# Minibinder design against an archaeal HIT domain-containing protein

The target was a HIT domain-containing protein from an archaeon.

Target sequence: MSDDCVFCKIVKGEIPAEVFLANDEFIVILDANPKVEGHMLVIPKEHYDNFMDLPSGMYEKFLSTAKDAIEKLGVKDFNLIVNNGKDAGQVVGHLHLHILPRKDGDGFEIGA

Starting minibinder sequence: HKRRATEAEKRALVRMIAEHGGSTEVLIMLAELRGATPGDLEAVLSRLIELGEAELARPGLSRRSKANLRDALRNMRKFRAFFRRKREAAAR

This is the structural model for those sequences.
């Protein structure tokens, strides 16, 4: 748990975020800097630095939480992206999965 | 124990928002202010809002940069209201 982690502070209610849904292990929030309309983040409530640090029993819940968010959002076309590590574009050192709803002409390009 | 955001850092953040958009970097800056109270964070946001309003008023700003700043200002005002409520609740 890091005193200066923005996602940890959001989970604790110390920093504001628009929560879309939550369960015991994860929250889903609207991205404050959306790349596309409806851009959301699936974030574990516990601090894990990256994708490789998640306990093996939690990967199914991680993806099923994303699925629940997509169903609630009601979109058919989307990307799910984990930027793992600085060279892959991870800016916040707390694991998060991007949900990116897609539409023709939205202007977003996945890097590499 | 308190870490502060410098004036230069606040100005750089506002320029970055104009060019690239977003409010995530605002929240990251606030989270990194170790030891800050809700009132401290409210004051940082008030300064960022002031700088953002000044940047929005600059002549020659592109339509995209104006939209980026308007979106960020709306979010920063919501963030400030959140911290104001926390400060007021703590005073009760």
């Amino acid at each position: 748990m890091s005193d200066d982690c923005v996602f940890c502070k959001i989970v604790k209610g110390e920093i504001p975020a628009e929560v879309f849904l939550a369960n015991d292990e994860f929250i889903v929030i609207l991205d404050a800097n959306p790349k596309v309309e409806g851009h959301m983040l699936v974030i574990p409530k516990e601090h894990y630095d990256n994708f490789m640090d998640l306990p093996s029993g939690m990967y199914e819940k991680f993806l099923s939480t994303a699925k629940d968010a997509i169903e609630k959002l009601g979109v058919k076309d989307f990307n799910l992206i984990v930027n793992n590590g600085k060279d892959a574009g991870q800016v916040v050192g707390h694991l998060h999965l991007h949900i990116l709803p897609r539409k023709d002409g939205d202007g977003f390009e996945i890097g590499a | 124990h308190k870490r502060r955001a410098t004036e230069a850092e606040k100005r750089a953040l506002v320029r970055m928002i104009a060019e690239h958009g977003g409010s995530t970097e605002v929240l990251i800056m606030l989270a990194e202010l170790r030891g800050a109270t809700p009132g401290d964070l409210e004051a940082v946001l008030s300064r960022l809002i002031e700088l953002g309003e000044a940047e929005l008023a600059r002549p020659g700003l592109s339509r995209r940069s104006k939209a980026n700043l308007r979106d960020a200002l709306r979010n920063m005002r919501k963030f400030r209201a959140f911290f104001r409520r926390k400060r007021e609740a703590a005073a009760r």

All structures and binding effects here were computed, and none was tested experimentally.

## 1. Phe82→Trp

Phe82, in the binder's fourth helix, lay against the target's Glu14–Ile15–Pro16 loop. Substituting Trp yielded a slightly to moderately tighter binder in the prediction, and this became the parent sequence. Trp82 kept all three contacts, and binder Arg34 gained a salt bridge to target Asp3. The broader ring may have covered the loop more fully.

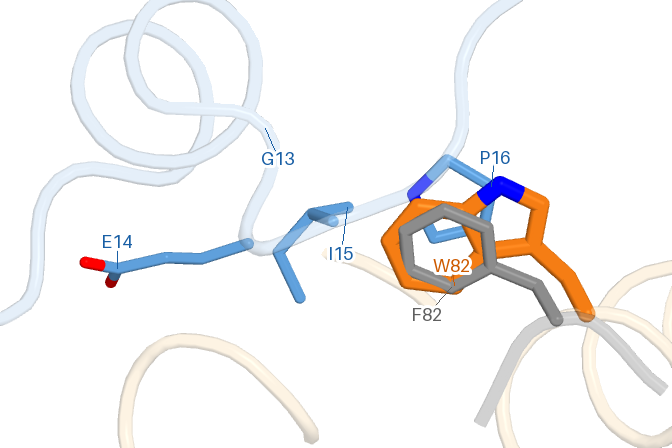
Phe82→Trp beside target Gly13 to Pro16, with the old side chain gray, the new one orange and target residues blue. Each close-up shows one of several predicted models, with close polar atoms joined by dashes; the text goes by what most predictions agree on, which may be fewer bonds.

## 2. Ser23→Asp

Ser23, in a binder loop, rested on target Ala32. After Ser23→Asp, predicted affinity was much lower. Asp23 only grazed target Ala32 and Asn33, perhaps because a carboxylate is costly to bury against a nonpolar side chain.

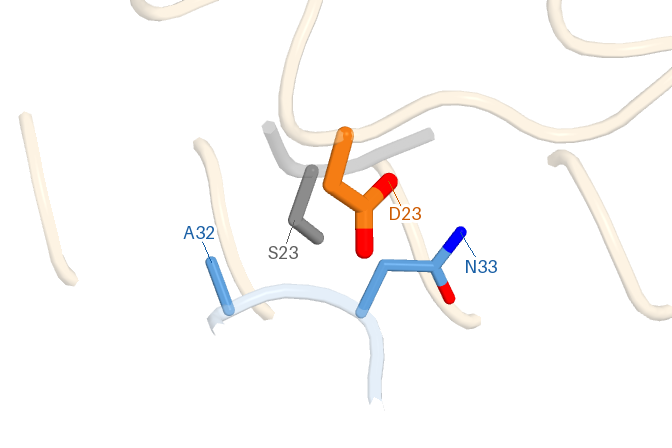
Ser23→Asp near target Ala32 and Asn33.

## 3. Glu32→Asp

Glu32, in the binder's second helix, made marginal contact with target Asp4. Modeled binding strength for the Asp variant seemed far lower than for the parent sequence. No reliable binding mode emerged. So faint a contact did not explain this, though Asp's lower helix propensity may have contributed.

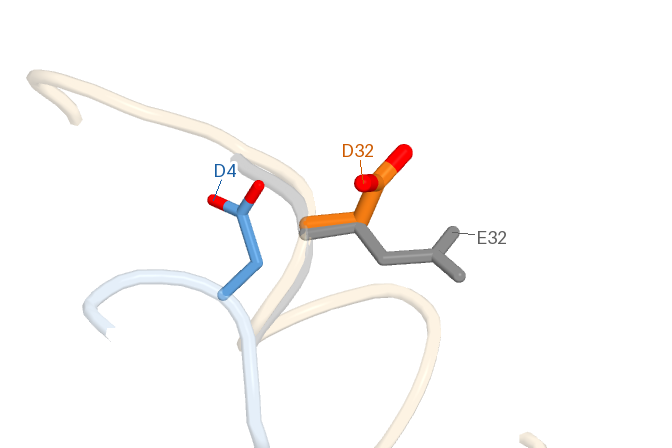
Glu32→Asp near target Asp4.

## 4. Phe83→Ile

Phe83, in the fourth helix, sat against target Ile15 and Pro16. Versus the parent sequence, Phe83→Ile was predicted to bind much worse. The variant could not be placed with confidence, suggesting that a shorter, branched side chain was a poor replacement for the flat ring.

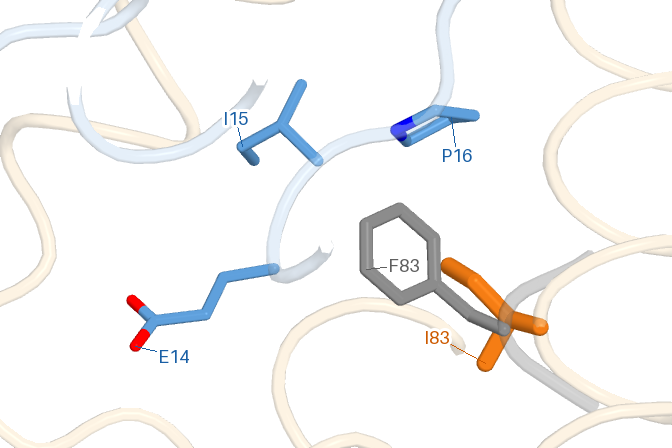
Phe83→Ile overlaid on the parent's pose, with target Glu14, Ile15 and Pro16.

## 5. Leu27→Phe

Leu27 reached target Ile15 and Pro16 from the second helix. Predicted affinity for the Phe variant went down sharply. Its position on the target was uncertain, possibly because the rigid ring crowded a space that suited leucine.

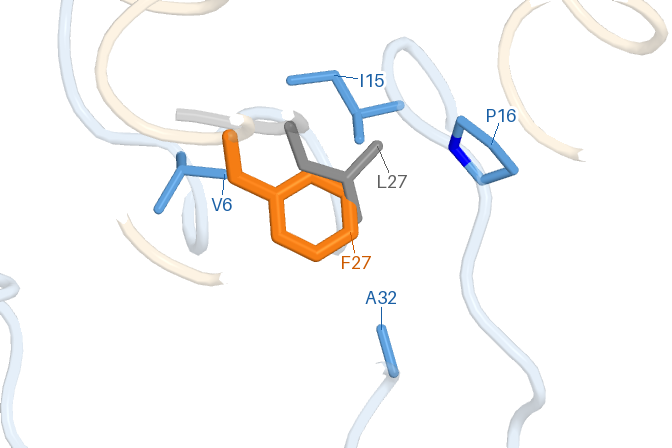
Leu27→Phe with target Val6, Ile15, Pro16 and Ala32.

## 6. Leu30→Phe

Leu30, also in the second helix, just brushed target Ile15. In predicted binding, Leu30→Phe fell far short of the parent sequence. No dependable complex was found. The contacts offered little explanation, although the ring may have disturbed the binder's own packing.

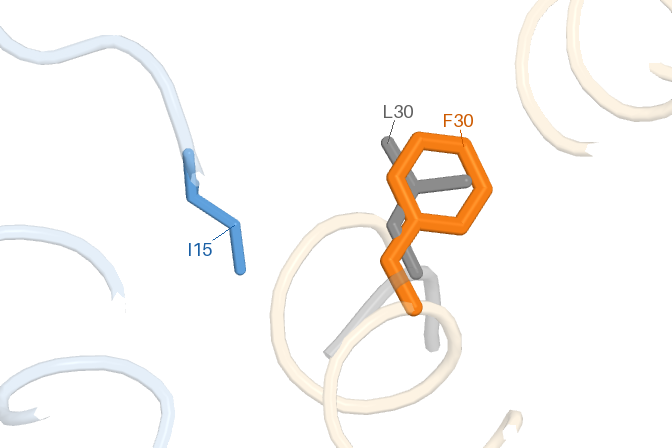
Leu30→Phe near target Ile15.

## 7. Lys86→Asn

Lys86, in the fourth helix, hydrogen-bonded to the backbone of target Gly13. Asn at this position yielded a much looser binder in the model. The arrangement of the chains became uncertain. Asn can donate hydrogen bonds, but probably lacked the reach of lysine.

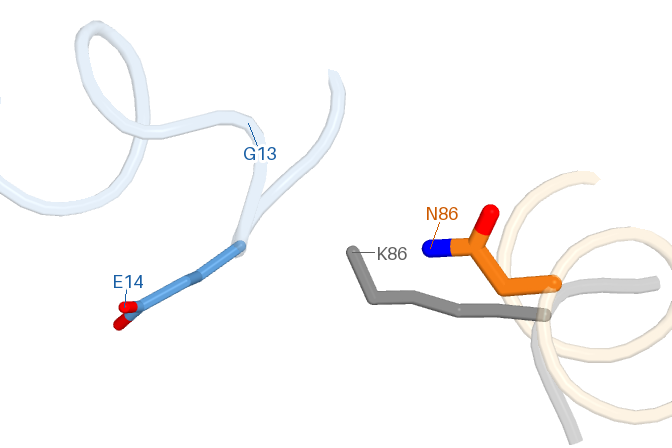
Lys86→Asn near target Gly13 and Glu14.

## 8. Phe83→Tyr

The parent's Phe83 covered target Ile15 and Pro16. After Phe83→Tyr, computed affinity was far lower. Tyr83 kept Pro16 and hydrogen-bonded to the target's Glu14 backbone, but left Ile15. Binder Leu27, Ile28 and Arg34 also lost target Pro16, Val92 and Asp3, respectively. Accommodating the hydroxyl may have shifted the binder, costing more than the new bond supplied.

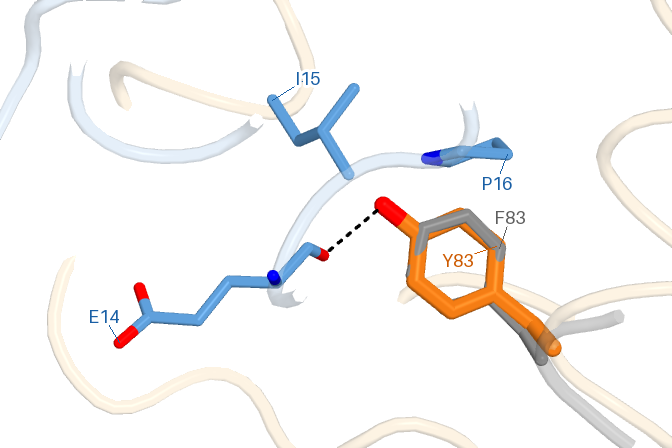
Phe83→Tyr with target Glu14, Ile15 and Pro16.

## 9. Ile28→Asn

Ile28, in the second helix, bridged target Val6 and Val92. Predicted binding strength for the Asn variant was far below that of the parent sequence. No convincing placement emerged, and a polar amide was probably a poor partner for two valines.

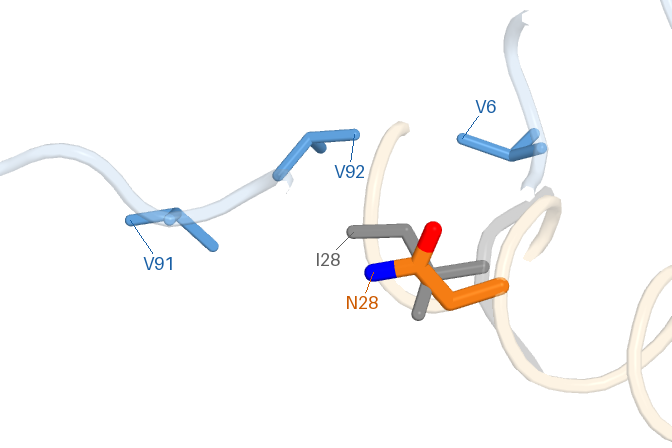
Ile28→Asn with target Val6, Val91 and Val92.

## 10. Phe79→Val

Phe79, in the fourth helix, leaned on target Pro16. Versus the parent sequence, Phe79→Val was expected to bind worse. Val79 still touched Pro16, while binder Leu27 no longer did. Valine likely offered the proline less surface than an aromatic ring had.

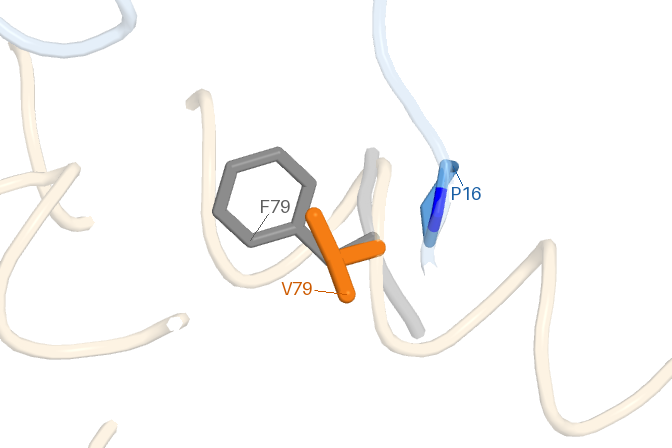
Phe79→Val beside target Pro16.

## 11. Ile28→Leu

The parent's Ile28 contacted both Val6 and Val92 of the target. With Leu in its place, predicted affinity dropped steeply. Leu28 reached only Val6. Since the two side chains are isomers, the position appeared to depend on branching as well as hydrophobicity.

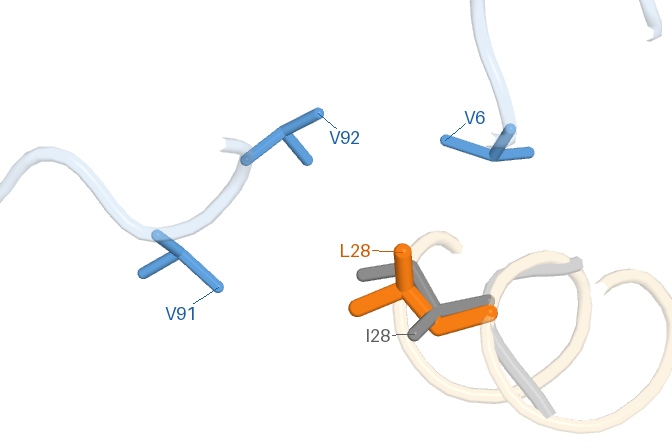
Ile28→Leu with target Val6, Val91 and Val92.

## 12. Ser23→Val/Leu27→Ile

Binder Ser23 met target Ala32, and Leu27 met target Ile15 and Pro16. This pair of substitutions greatly underperformed the parent sequence in modeled binding. The complex could not be predicted reliably. Both added branching next to the backbone, which may have hindered the fit, but their effects could not be separated.

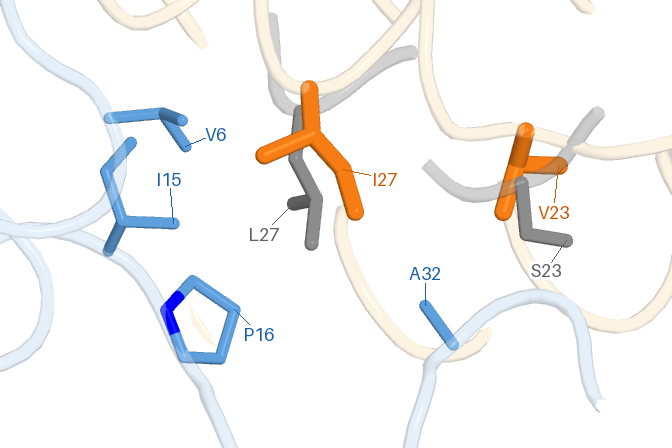
Ser23→Val/Leu27→Ile with target Val6, Ile15, Pro16 and Ala32.

## 13. Thr24→Trp/Arg34→Lys

Thr24, in the second helix, skimmed target Asp31, Ala32 and Asn33, while binder loop residue Arg34 paired with target Asp3. Together, the substitutions yielded a much tighter predicted binder, which became the parent sequence.

Trp24 nestled against target Val6, Phe7, Ile10, Ile29, Asp31, Ala32 and Leu41, and hydrogen-bonded to Asp31. Lys34 had no persistent target contact. Filling a largely hydrophobic pocket with an indole, whose NH can donate a hydrogen bond, was a plausible explanation, but neither substitution was tested alone.

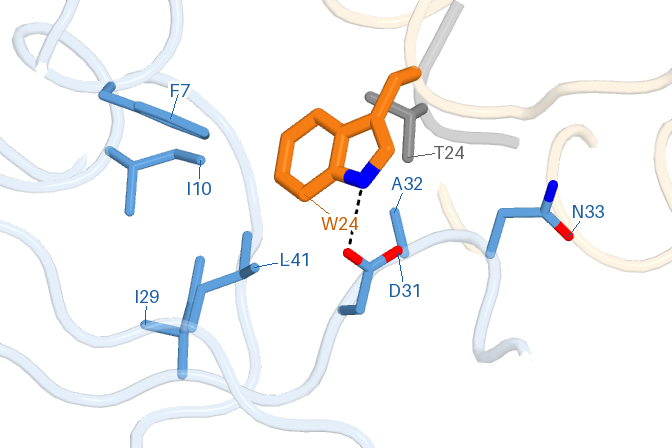
Thr24→Trp with target Phe7, Ile10, Ile29, Asp31, Ala32, Asn33 and Leu41.

## 14. Trp82→Leu

Binder Trp82 spanned target Glu14, Ile15 and Pro16. After Trp82→Leu, expected affinity was much lower. Leu82 retained only Pro16. Binder Trp24 and Ile28 picked up target Val92 and Val91, respectively, while Ser23 lost target Ala32, Leu27 lost Pro16 and Ile28 lost Val6. Without a broad ring on the loop, the binder seemed to settle differently.

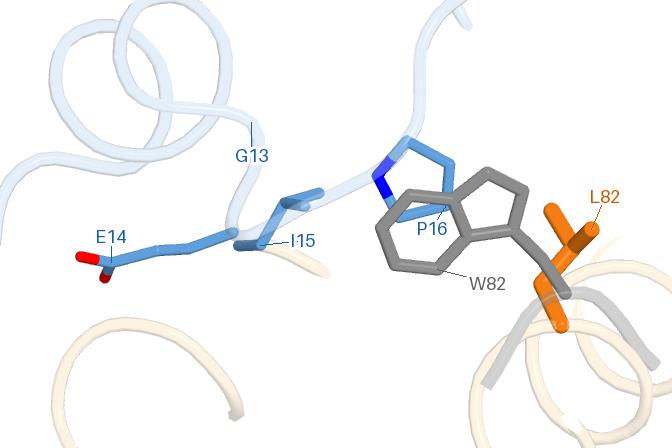
Trp82→Leu beside target Gly13 to Pro16.

## 15. Glu25→Arg

Glu25, in the second helix, had no lasting contact with the target. Computed binding strength for the Arg variant seemed far lower than for the parent sequence. Arg25 made no lasting contact either, so the interface did not explain the result. The charge reversal may have acted within the binder.

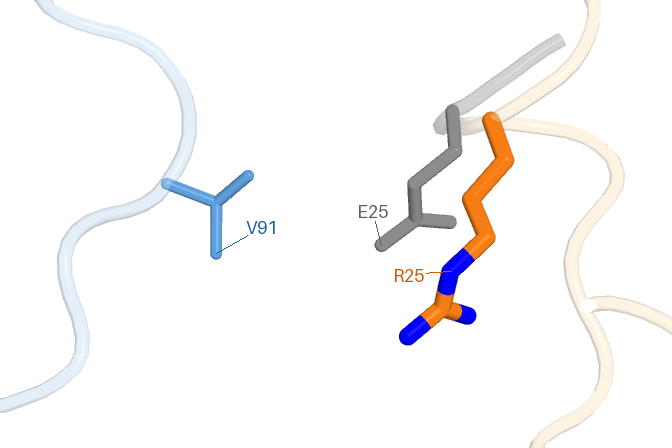
Glu25→Arg with target Val91.

## 16. Phe79→Trp

Binder Phe79 contacted target Pro16. Versus the parent sequence, Phe79→Trp was predicted to bind better, and it was carried forward. Trp79 kept Pro16 and extended to target Ala32, although binder Leu27 lost Pro16. Val79 had caused that same loss, so the ranking of Trp over Phe over Val more likely reflected side-chain surface.

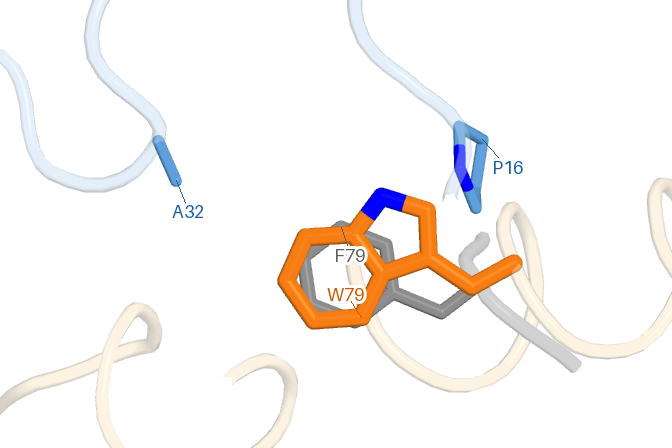
Phe79→Trp with target Pro16 and Ala32.

## 17. Arg3→Asn/Trp82→Tyr

Arg3, in a loop near the binder's N-terminus, had no stable target contact, whereas Trp82 covered target Glu14 to Pro16. Predicted affinity for the double variant went down. Asn3 likewise had no stable contact. Tyr82 kept Pro16 and hydrogen-bonded to the target's Gly13 backbone, but gave up Glu14 and Ile15. Reduced coverage may have mattered, though an effect of Asn3 could not be excluded.

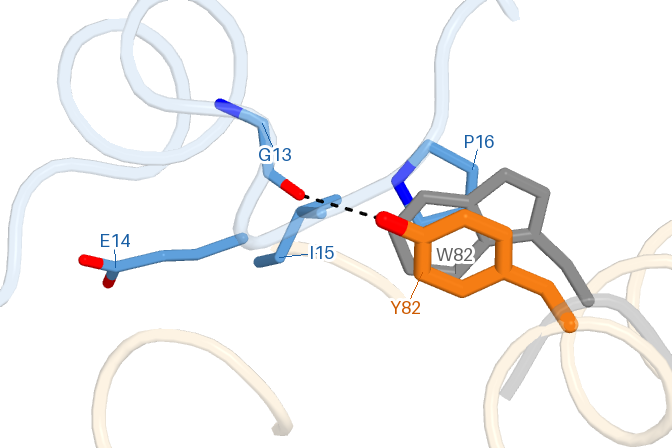
Trp82→Tyr beside target Gly13 to Pro16.

## Final design

The best design came from trial 16 and carried Thr24→Trp/Arg34→Lys/Phe79→Trp/Phe82→Trp. It was predicted to bind far better than the starting minibinder, with a confidently modeled interface.

Final sequence: HKRRATEAEKRALVRMIAEHGGSWEVLIMLAELKGATPGDLEAVLSRLIELGEAELARPGLSRRSKANLRDALRNMRKWRAWFRRKREAAAR

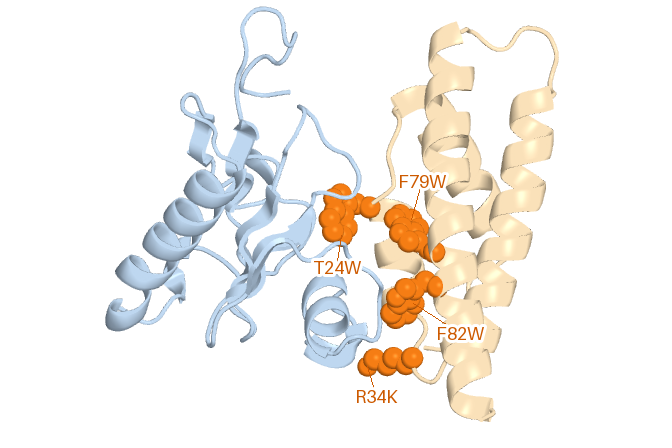
The final complex, with the target pale blue, the binder pale orange and side chains differing from the start as orange spheres.

## What the predictions favored

The preferred design had Trp24 in the target pocket around Phe7, Ile10, Ile29 and Leu41, hydrogen-bonded to Asp31, although it was only tested together with Lys34. Nearby, the predictions favored a small Ser23 against target Ala32, Leu27 against Ile15, and Ile28 across Val6 and Val92. Binder Ala31 also met target Val6 and made a backbone hydrogen bond to Lys9.

The target's Gly13–Pro16 loop favored aromatic faces: Trp at binder positions 79 and 82, and Phe at 83. A long donor, Lys86, reached the Gly13 backbone. The final model also had salt bridges from binder Lys34 and Lys78 to target Asp4 and Glu18, and a hydrogen bond from Asn75 to the target's Ala32 backbone, none tested in isolation.

The predictions argued against replacing the aromatics with aliphatic residues, trading their packing for a tyrosine hydrogen bond, or shortening Lys86. They also disfavored Asp at 23, Phe at 27 or 30, and Asn or Leu at 28. Even with little target contact, Glu25 and Glu32 were better retained than changed to Arg and Asp, respectively.